Q: Which surface of the target does this nanobody cover?

A: The target is Enhancer of rudimentary homolog from Plasmodiidae. The nanobody lies across two helices, a neighbouring loop and the edge of a strand. All structures and shifts in binding here are predictions, not measurements.

Q: The target sequence is: MNAGYSDVVLLVQFSRKIESRTFVEYNSLKLALNGICQLYEQAIKENDPSVQRITYNMNDLFLYIDNIQKMTIMLFHQPTWTYKPHDKKWIKQKLVEHIKDQIGQ

The starting nanobody is: EVQLVESGGGVVQPGGSLRLSCAASGFTDSIEVMYWYRQAAGIERELIASIFTIGMIMYVDSVKGRFTISRDNSENTMYLQMNSLRAEDTGLYYCAAEVLAGRKANEYWGQGTLVTVSS

Computed backbone of the complex, before any changes:
């Protein structure tokens, strides 16, 4: 049996060009929020491949997200069998909650 | 075939130290995030530490200052140095990894290594 669907889909358009659109499927919101953090880390490393470690700053993560043309998290809503879209404002709020939970704040 | 294998668990007195290892093998895609979880008897498995490729290292409050996570990407190995161990640290310690393959991210789990802190 094919798993058929994923609980979360991250949709991203990195620039104004339509060919910069991509998506990633996740089995949970936790994994998707980690995936956004990893996109940011990969962008830093692409800009400066010599970077071995960074100090994480929520404001810098938010600026990275703001510079992306489009970013949407689609959550599967089982009662209606549909995906519900969530914008950057919602994503930022969830990232704050997610990171605070992991660091105990 | 991909595998996460934990090692380093054992029996230790309160105040003692242990170093856990998690060896990752068979992964052809890059491992984006690695985690340590623990599970005490009768309790839900809990995340205790995570480490990203270059940036974030995160700990829950109960282990901050006592546990140190580290990652050797050249050996595909993650470590957990556990100091000042307490009875409540007793449990099964799991390694987990988030790996992006194509357009799907998956989470992989080891089988766990047992840590017992007892007098």
């Amino acid at each position: 049996m094919n798993a058929g669907y994923s609980d979360v889909v991250l949709l991203v358009q990195f620039s104004r060009k339509i060919e910069s659109r991509t998506f990633v499927e996740y089995n949970s919101l936790k994994l998707a929020l980690n995936g956004i953090c990893q996109l940011y880390e990969q962008a830093i490393k692409e800009n400066d491949p010599s970077v071995q470690r960074i100090t994480y700053n929520m404001n810098d993560l938010f600026l990275y997200i703001d510079n992306i043309q489009k970013m949407t998290i689609m959550l599967f809503h089982q009662p209606t069998w549909t995906y519900k879209p969530h914008d950057k404002k919602w994503i930022k709020q969830k990232l704050v909650e997610h990171i605070k939970d992991q660091i105990g704040q | 075939e991909v595998q996460l294998v934990e090692s380093g668990g054992g029996v230790v007195q309160p105040g003692g130290s242990l170093r856990l290892s998690c060896a990752a093998s068979g992964f052809t895609d890059s491992i984006e995030v690695m985690y340590w979880y623990r599970q005490a008897a009768g309790i839900e498995r809990e995340l205790i530490a995570s480490i990203f490729t270059i940036g974030m290292i995160m700990y829950v409050d109960s282990v901050k200052g006592r546990f140190t996570i580290s990652r050797d990407n050249s050996e595909n190995t993650m470590y957990l140095q556990m100091n000042s161990l307490r009875a409540e640290d007793t449990g099964l310690y799991y390694c987990a990894a988030e790996v992006l393959a194509g357009r799907k991210a998956n989470e992989y789990w080891g089988q766990g290594t047992l840590v017992t802190v007892s007098s």

How are designs compared?

A: Each is judged against the template, the best design so far. Changes are always in the binder, and numbering runs sequentially along each chain, with no antibody scheme.

Q: Binder Ile54, in CDR2, nestles among target Glu41, Ile44, Lys45, Gln52 and Ile54, its backbone bonding to the first and last. Is valine in place of Ile54 a help, a hindrance, or neither?

A: A large predicted hindrance. No reliable binding arrangement emerges, so new contacts are unknown. Shorter valine may leave the site underfilled.

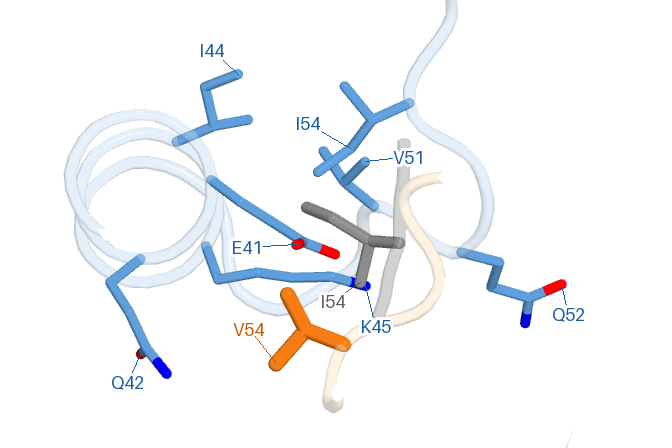
Valine (new, orange) replaces binder Ile54 (old, gray) near target Glu41, Ile44 and Lys45 (blue). Only one of the repeated predictions is pictured each time, with dashes for its possible hydrogen bonds; the description keeps to bonds found in a majority of the models.

Q: Lysine in place of Ile54, at that same site, would impair recognition. True?

A: True, predicted recognition is severely impaired, and the binder's placement is again uncertain. A positive charge probably sits badly beside target Ile44 and Lys45.

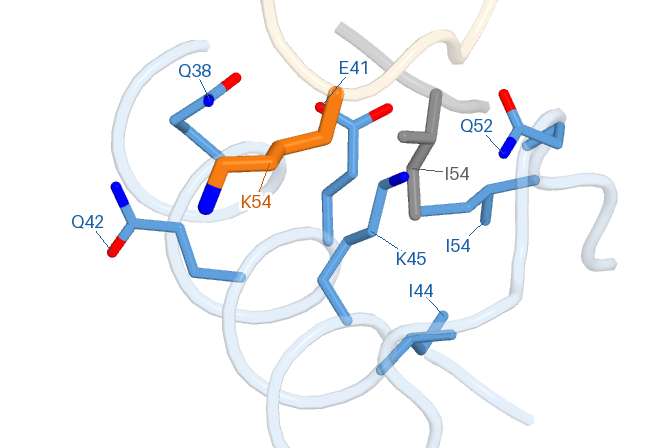
Lysine replaces binder Ile54 near target Glu41, Ile44 and Lys45.

Q: Binder Phe52, in CDR2, rests against target Asn34, Cys37 and Glu41. How does leucine in place of Phe52 affect the thermodynamic favourability of binding?

A: It is predicted to go down. There is no dependable structure to inspect, but leucine may cover this helix less well than a flat ring.

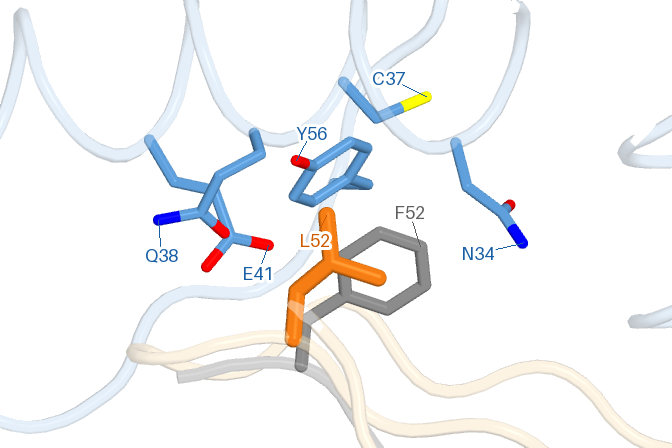
Leucine replaces binder Phe52 near target Asn34, Cys37 and Glu41.

Q: Binder Glu32, in CDR1, leans on target Gln38. Is glutamine in place of Glu32 predicted to strengthen or weaken binding?

A: Predicted to strengthen it, and this becomes the template. Glutamine meets the same neighbour without the negative charge, so contacts alone do not explain the gain.

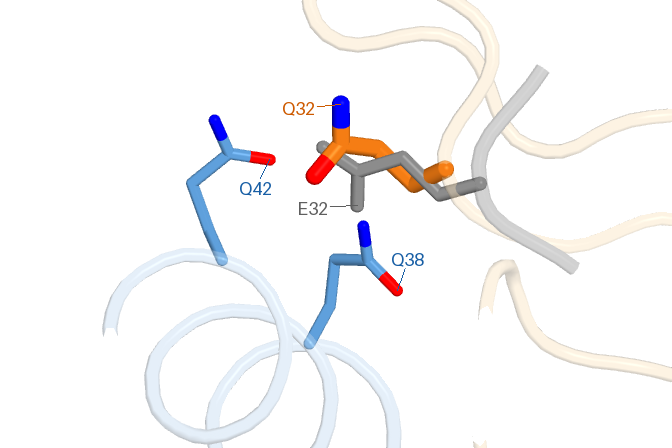
Glutamine replaces binder Glu32 near target Gln38 and Gln42.

Q: Binder Phe52 keeps its packing and now has a backbone bond to target Arg53. What is your verdict on asparagine in place of Phe52?

A: A major hindrance to predicted binding, with no trustworthy arrangement of the complex. A small polar amide is probably a poor substitute for the broad ring.

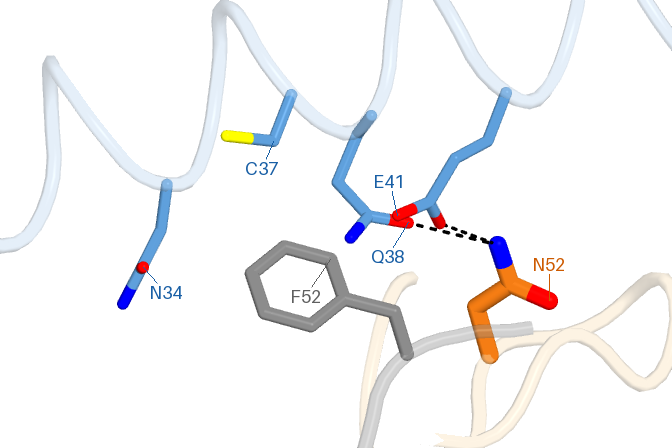
Asparagine replaces binder Phe52 near target Asn34, Cys37 and Glu41.

Q: Binder Val33, in CDR1, only grazes target Asn34. Proline in place of Val33 would impair recognition. True?

A: Not true; predicted recognition stays steady, and the template stands. Proline settles against target Asn34, and binder Ile54 gains a backbone bond to target Arg53. Either compact nonpolar residue seems to serve.

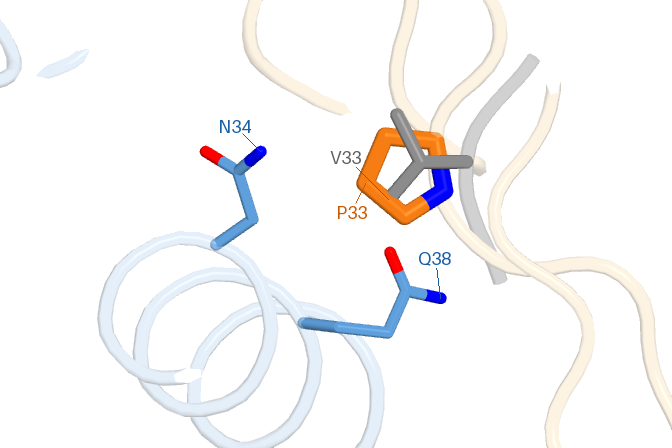
Proline replaces binder Val33 near target Asn34 and Gln38.

Q: Back at the ring lying on target Asn34, Cys37 and Glu41, how does tyrosine in place of Phe52 affect the favourability of binding?

A: It goes up in the prediction, and tyrosine is carried forward. It keeps that packing and adds hydrogen bonds to target Asn34 and Gln102, while binder Met58 gains contact with target Ile99. The hydroxyl probably helps by linking the two helices without sacrificing the ring.

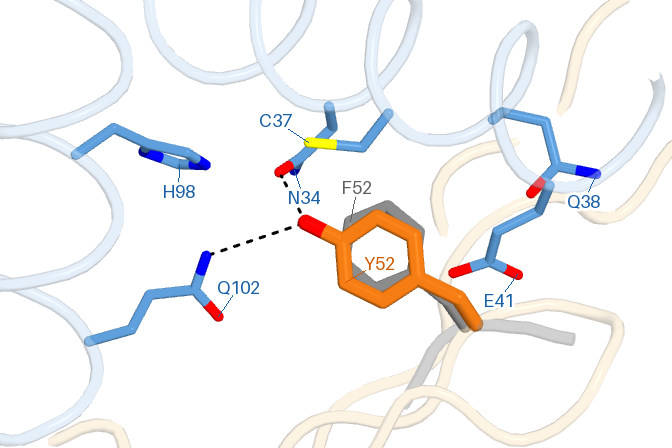
Tyrosine replaces binder Phe52 near target Asn34, Cys37, His98 and Gln102.

Q: Binder Leu100, in CDR3, just brushes target Val24. Does phenylalanine in place of Leu100 strengthen or weaken binding?

A: It is predicted to weaken it greatly, leaving the binding geometry unresolved. So faint a contact explains little, though the bulkier ring might crowd the interface or reshape CDR3.

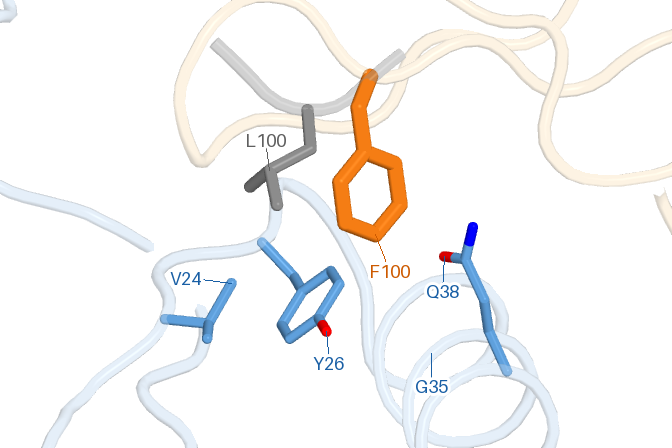
Phenylalanine replaces binder Leu100 near target Val24, Tyr26 and Gly35.

Q: Binder Glu98, in CDR3, touches target Leu31 and hydrogen-bonds to target Asn34. Is glutamine in place of Glu98 a help, a hindrance, or neither?

A: A predicted help, and it joins the template. Glutamine keeps those contacts, presses against target Asn34 and bonds to the backbone of target Leu31. Unlike a carboxylate, its amide can donate hydrogen bonds, which may outweigh losses elsewhere, including the bond from binder Tyr52 to target Gln102.

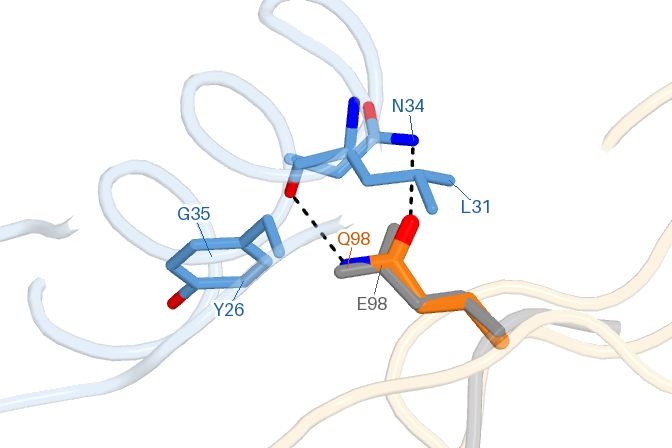
Glutamine replaces binder Glu98 near target Leu31 and Asn34.

Q: Binder Ile54 still sits between the target's helix, at Ile44 and Lys45, and its loop. Leucine in place of Ile54 would impair recognition. True?

A: True, recognition is predicted to suffer. Leucine keeps the same partners and adds target Val51, but binder Gly55 loses its backbone bond to target Glu41. The different branching may nudge the CDR2 turn out of position.

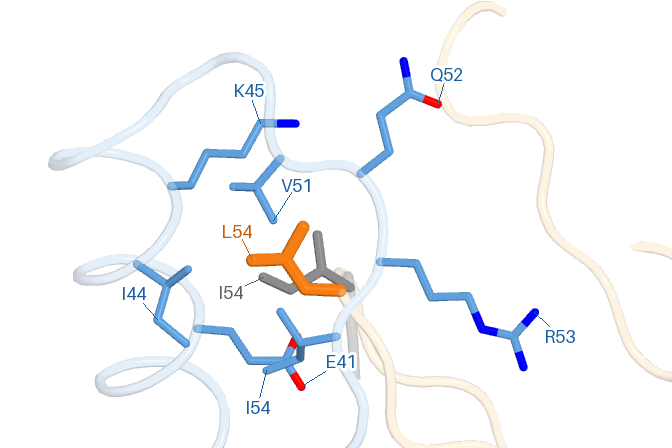
Leucine replaces binder Ile54 near target Ile44, Lys45 and Val51.

Q: Binder Thr53, in CDR2, hydrogen-bonds to target Gln38 and, through its backbone, to target Glu41 and Arg53. How does serine in place of Thr53 affect the favourability of binding?

A: It is essentially unaffected in the prediction, so threonine stays. Serine loses the bond to target Gln38 but keeps the backbone bonds, suggesting that those matter more.

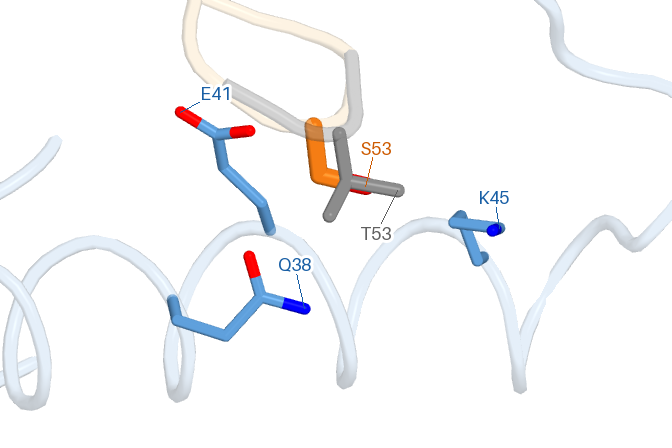
Serine replaces binder Thr53 near target Gln38, Glu41 and Lys45.

Q: Like Thr53, binder Gly55 bonds through its backbone to target Glu41 and Arg53. Does glutamate in place of Thr53, together with aspartate in place of Gly55, strengthen or weaken binding?

A: The pair is predicted to weaken it sharply. Glutamate forms a salt bridge with target Lys45, and aspartate with target Arg53. However, glycine's backbone bonds vanish, as does the backbone pairing of binder Ile54 with target Ile54. A distorted turn may cost more than the salt bridges repay, though neither change can be blamed alone.

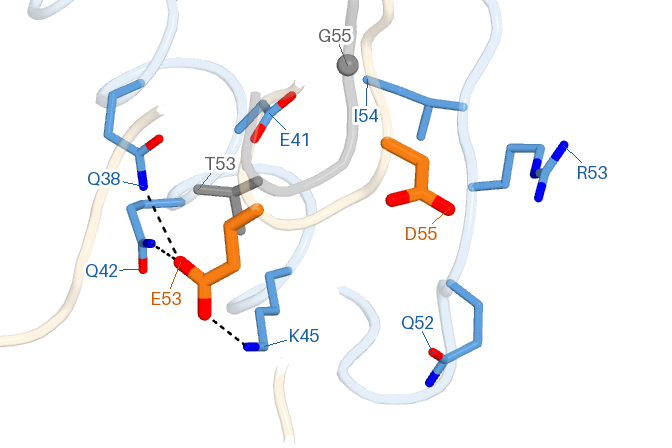
Glutamate and aspartate replace binder Thr53 and Gly55 near target Glu41, Lys45 and Arg53.

Q: Binder Tyr35, in CDR1, lies against target Lys30 and hydrogen-bonds to target Asn34. What is your verdict on phenylalanine in place of Tyr35?

A: A hindrance to predicted binding. Phenylalanine loses both interactions and hardly reaches target Asn34. The hydroxyl probably anchors the ring on this polar patch.

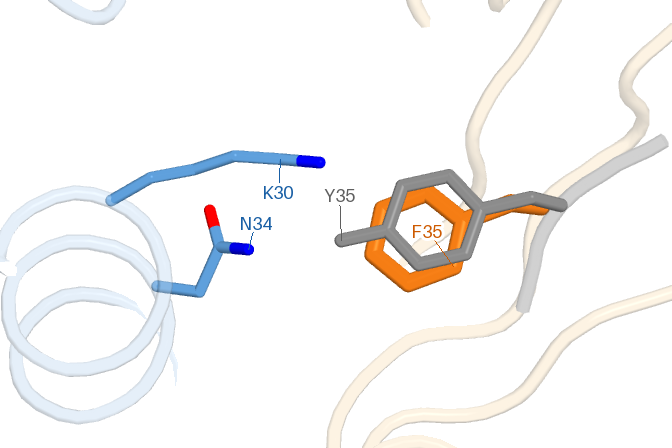
Phenylalanine replaces binder Tyr35 near target Lys30 and Asn34.

Q: In the current template, binder Val33 rests on target Asn34. Serine in place of Val33 would impair recognition. True?

A: True, predicted recognition is badly impaired. Serine scarcely meets target Asn34, binder Gln98 stops packing there, and binder Tyr52 loses a bond to target His98. Since proline is tolerated, nonpolar bulk here may support the neighbouring side chains.

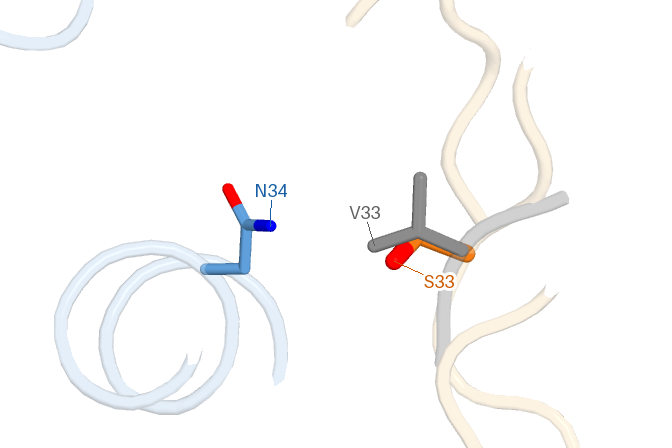
Serine replaces binder Val33 near target Asn34.

Q: Binder Tyr52 bonds to target Asn34 and His98 while covering target Asn34, Cys37 and Glu41. How does valine in place of Tyr52 affect the favourability of binding?

A: The computed favourability goes down. Valine touches target Cys37, Gln38 and Glu41 but makes neither hydrogen bond. It probably preserves some packing while lacking the reach to span the helices.

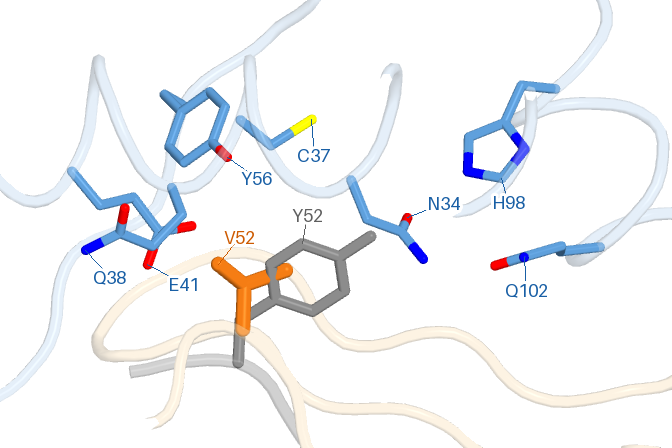
Valine replaces binder Tyr52 near target Asn34, Cys37, Glu41 and His98.

Q: Starting from those same tyrosine contacts, does threonine in place of Tyr52 strengthen or weaken binding?

A: It is predicted to weaken it greatly. Threonine engages only target Glu41, which loses its bonds to the backbone of binder Thr53 and Ile54. The new hydroxyl may compete with the turn for that glutamate, which similarly sized valine cannot do.

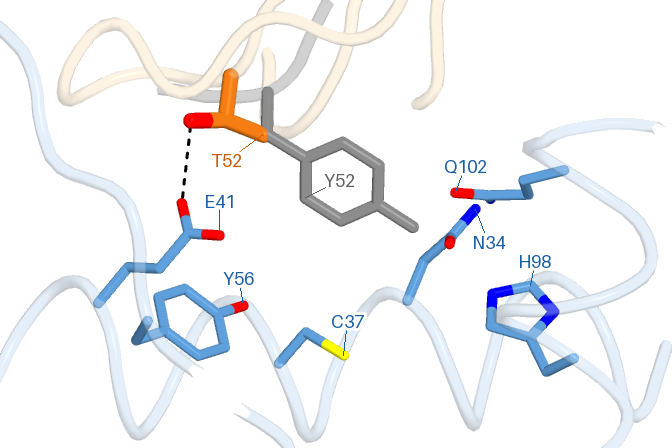
Threonine replaces binder Tyr52 near target Asn34, Cys37 and Glu41.

Q: Binder Gln32 touches target Gln38, and binder Met58, in CDR2, touches target Gln102. Is glutamate in place of Gln32, with isoleucine in place of Met58, a help, a hindrance, or neither?

A: A predicted help, and both enter the template. The restored glutamate still meets target Gln38, while isoleucine contacts target Ile99, Gln102 and Ile103. Binder Tyr52 also regains its bond to target Gln102. Better hydrophobic packing is plausible, especially as the earlier comparison favours glutamine at position 32, but no design isolates the isoleucine.

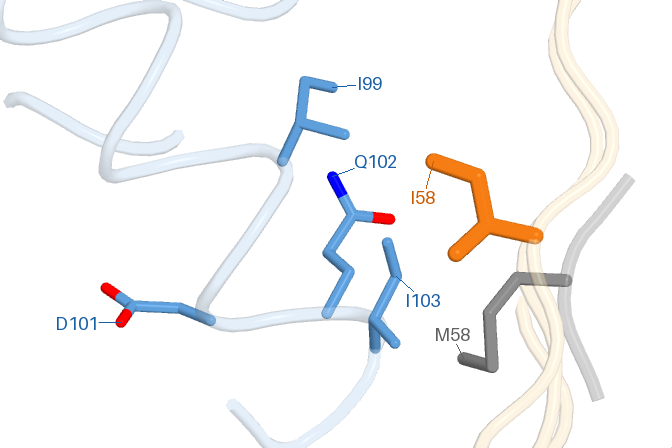
Isoleucine replaces binder Met58 near target Ile99, Gln102 and Ile103.

Q: Binder Ser30, in CDR1, skims target Gln38, and binder Lys104, in CDR3, lies along target Glu25. Threonine in place of Ser30, with tyrosine in place of Lys104, would impair recognition. True?

A: Not true; predicted recognition holds steady, and neither change is kept. Threonine remains marginal, while tyrosine lies against target Glu25 and Asn27 and hydrogen-bonds to the latter. That bond may merely offset losing a positive charge near the glutamate.

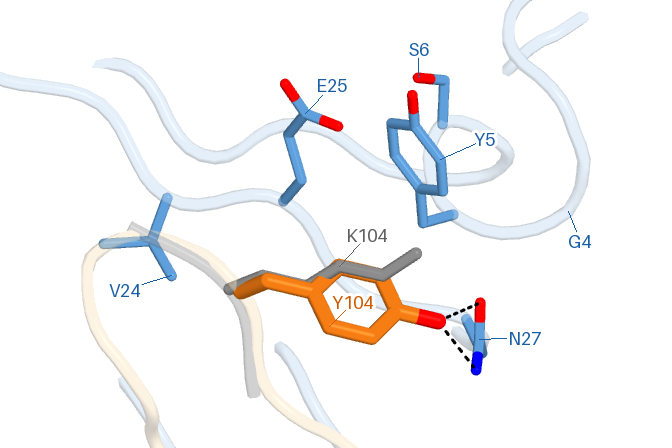
Tyrosine replaces binder Lys104 near target Glu25 and Asn27.

Q: Binder Tyr52 now bonds to target Asn34, His98 and Gln102, with its ring against target Asn34 and Cys37. How does lysine in place of Tyr52 affect the favourability of binding?

A: It is expected to go down, so tyrosine stays. Lysine runs along target Cys37 and Glu41 and makes a backbone bond to target Arg53, but tyrosine's hydrogen bonds are gone. A flexible chain apparently replaces only part of what the ring and hydroxyl supply.

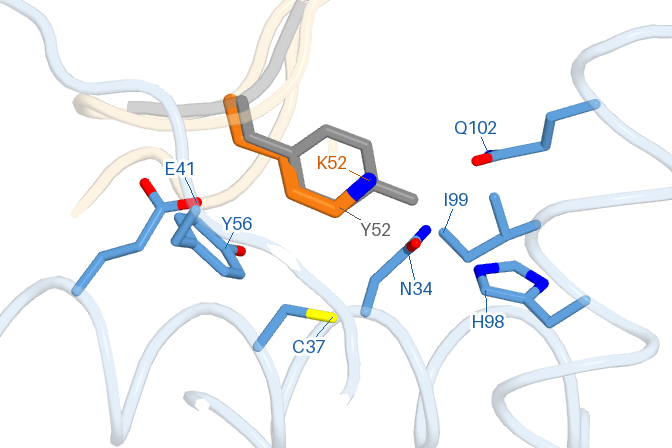
Lysine replaces binder Tyr52 near target Cys37, Glu41, His98 and Gln102.

Q: Which design comes out best overall?

A: The one with tyrosine in place of Phe52, isoleucine in place of Met58 and glutamine in place of Glu98, with position 32 back at glutamate. Its interface is modelled with confidence, and its predicted binding is far better than the starting design's.

Its sequence is: EVQLVESGGGVVQPGGSLRLSCAASGFTDSIEVMYWYRQAAGIERELIASIYTIGMIIYVDSVKGRFTISRDNSENTMYLQMNSLRAEDTGLYYCAAQVLAGRKANEYWGQGTLVTVSS

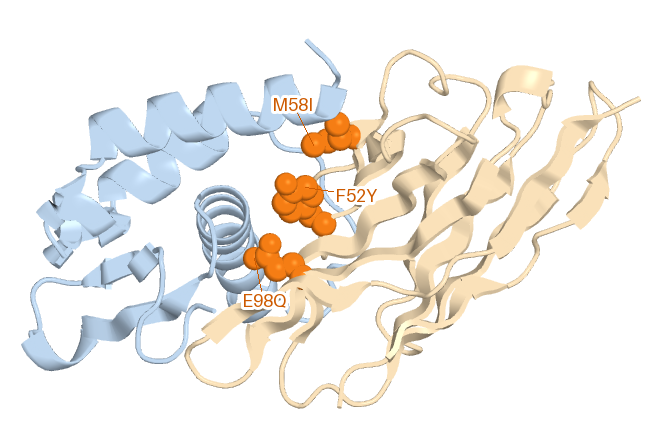
The final complex shows the target in pale blue and the binder in pale orange, with the changed Tyr52, Ile58 and Gln98 side chains as orange spheres.

Q: What does this target want from a binder?

A: The predictions favour a closely fitted CDR2. That means tyrosine at binder position 52 to span the helices, isoleucine at 54 to fill the space beside target Ile44, and a turn whose backbone bonds to target Glu41, Arg53 and Ile54. Threonine or serine at binder position 53, with glycine at 55, suits that turn. Isoleucine at 58 probably suits the nonpolar patch at target Ile99 and Ile103.

Around target Asn34, they favour binder Tyr35 and Gln98 as hydrogen-bond partners, with valine or proline at 33. In the final model, binder Arg103 and Ala105 also pair with the backbone of target Glu25, and binder Glu107 forms a salt bridge with target Lys30, though no design varies them.

They disfavour losing the ring at binder position 52 or the hydroxyl at 35, even conservative swaps at 54, serine at 33, phenylalanine at 100, and acids at 53 and 55 together. New contacts appear to be a poor trade when they cost the CDR2 turn its backbone bonds.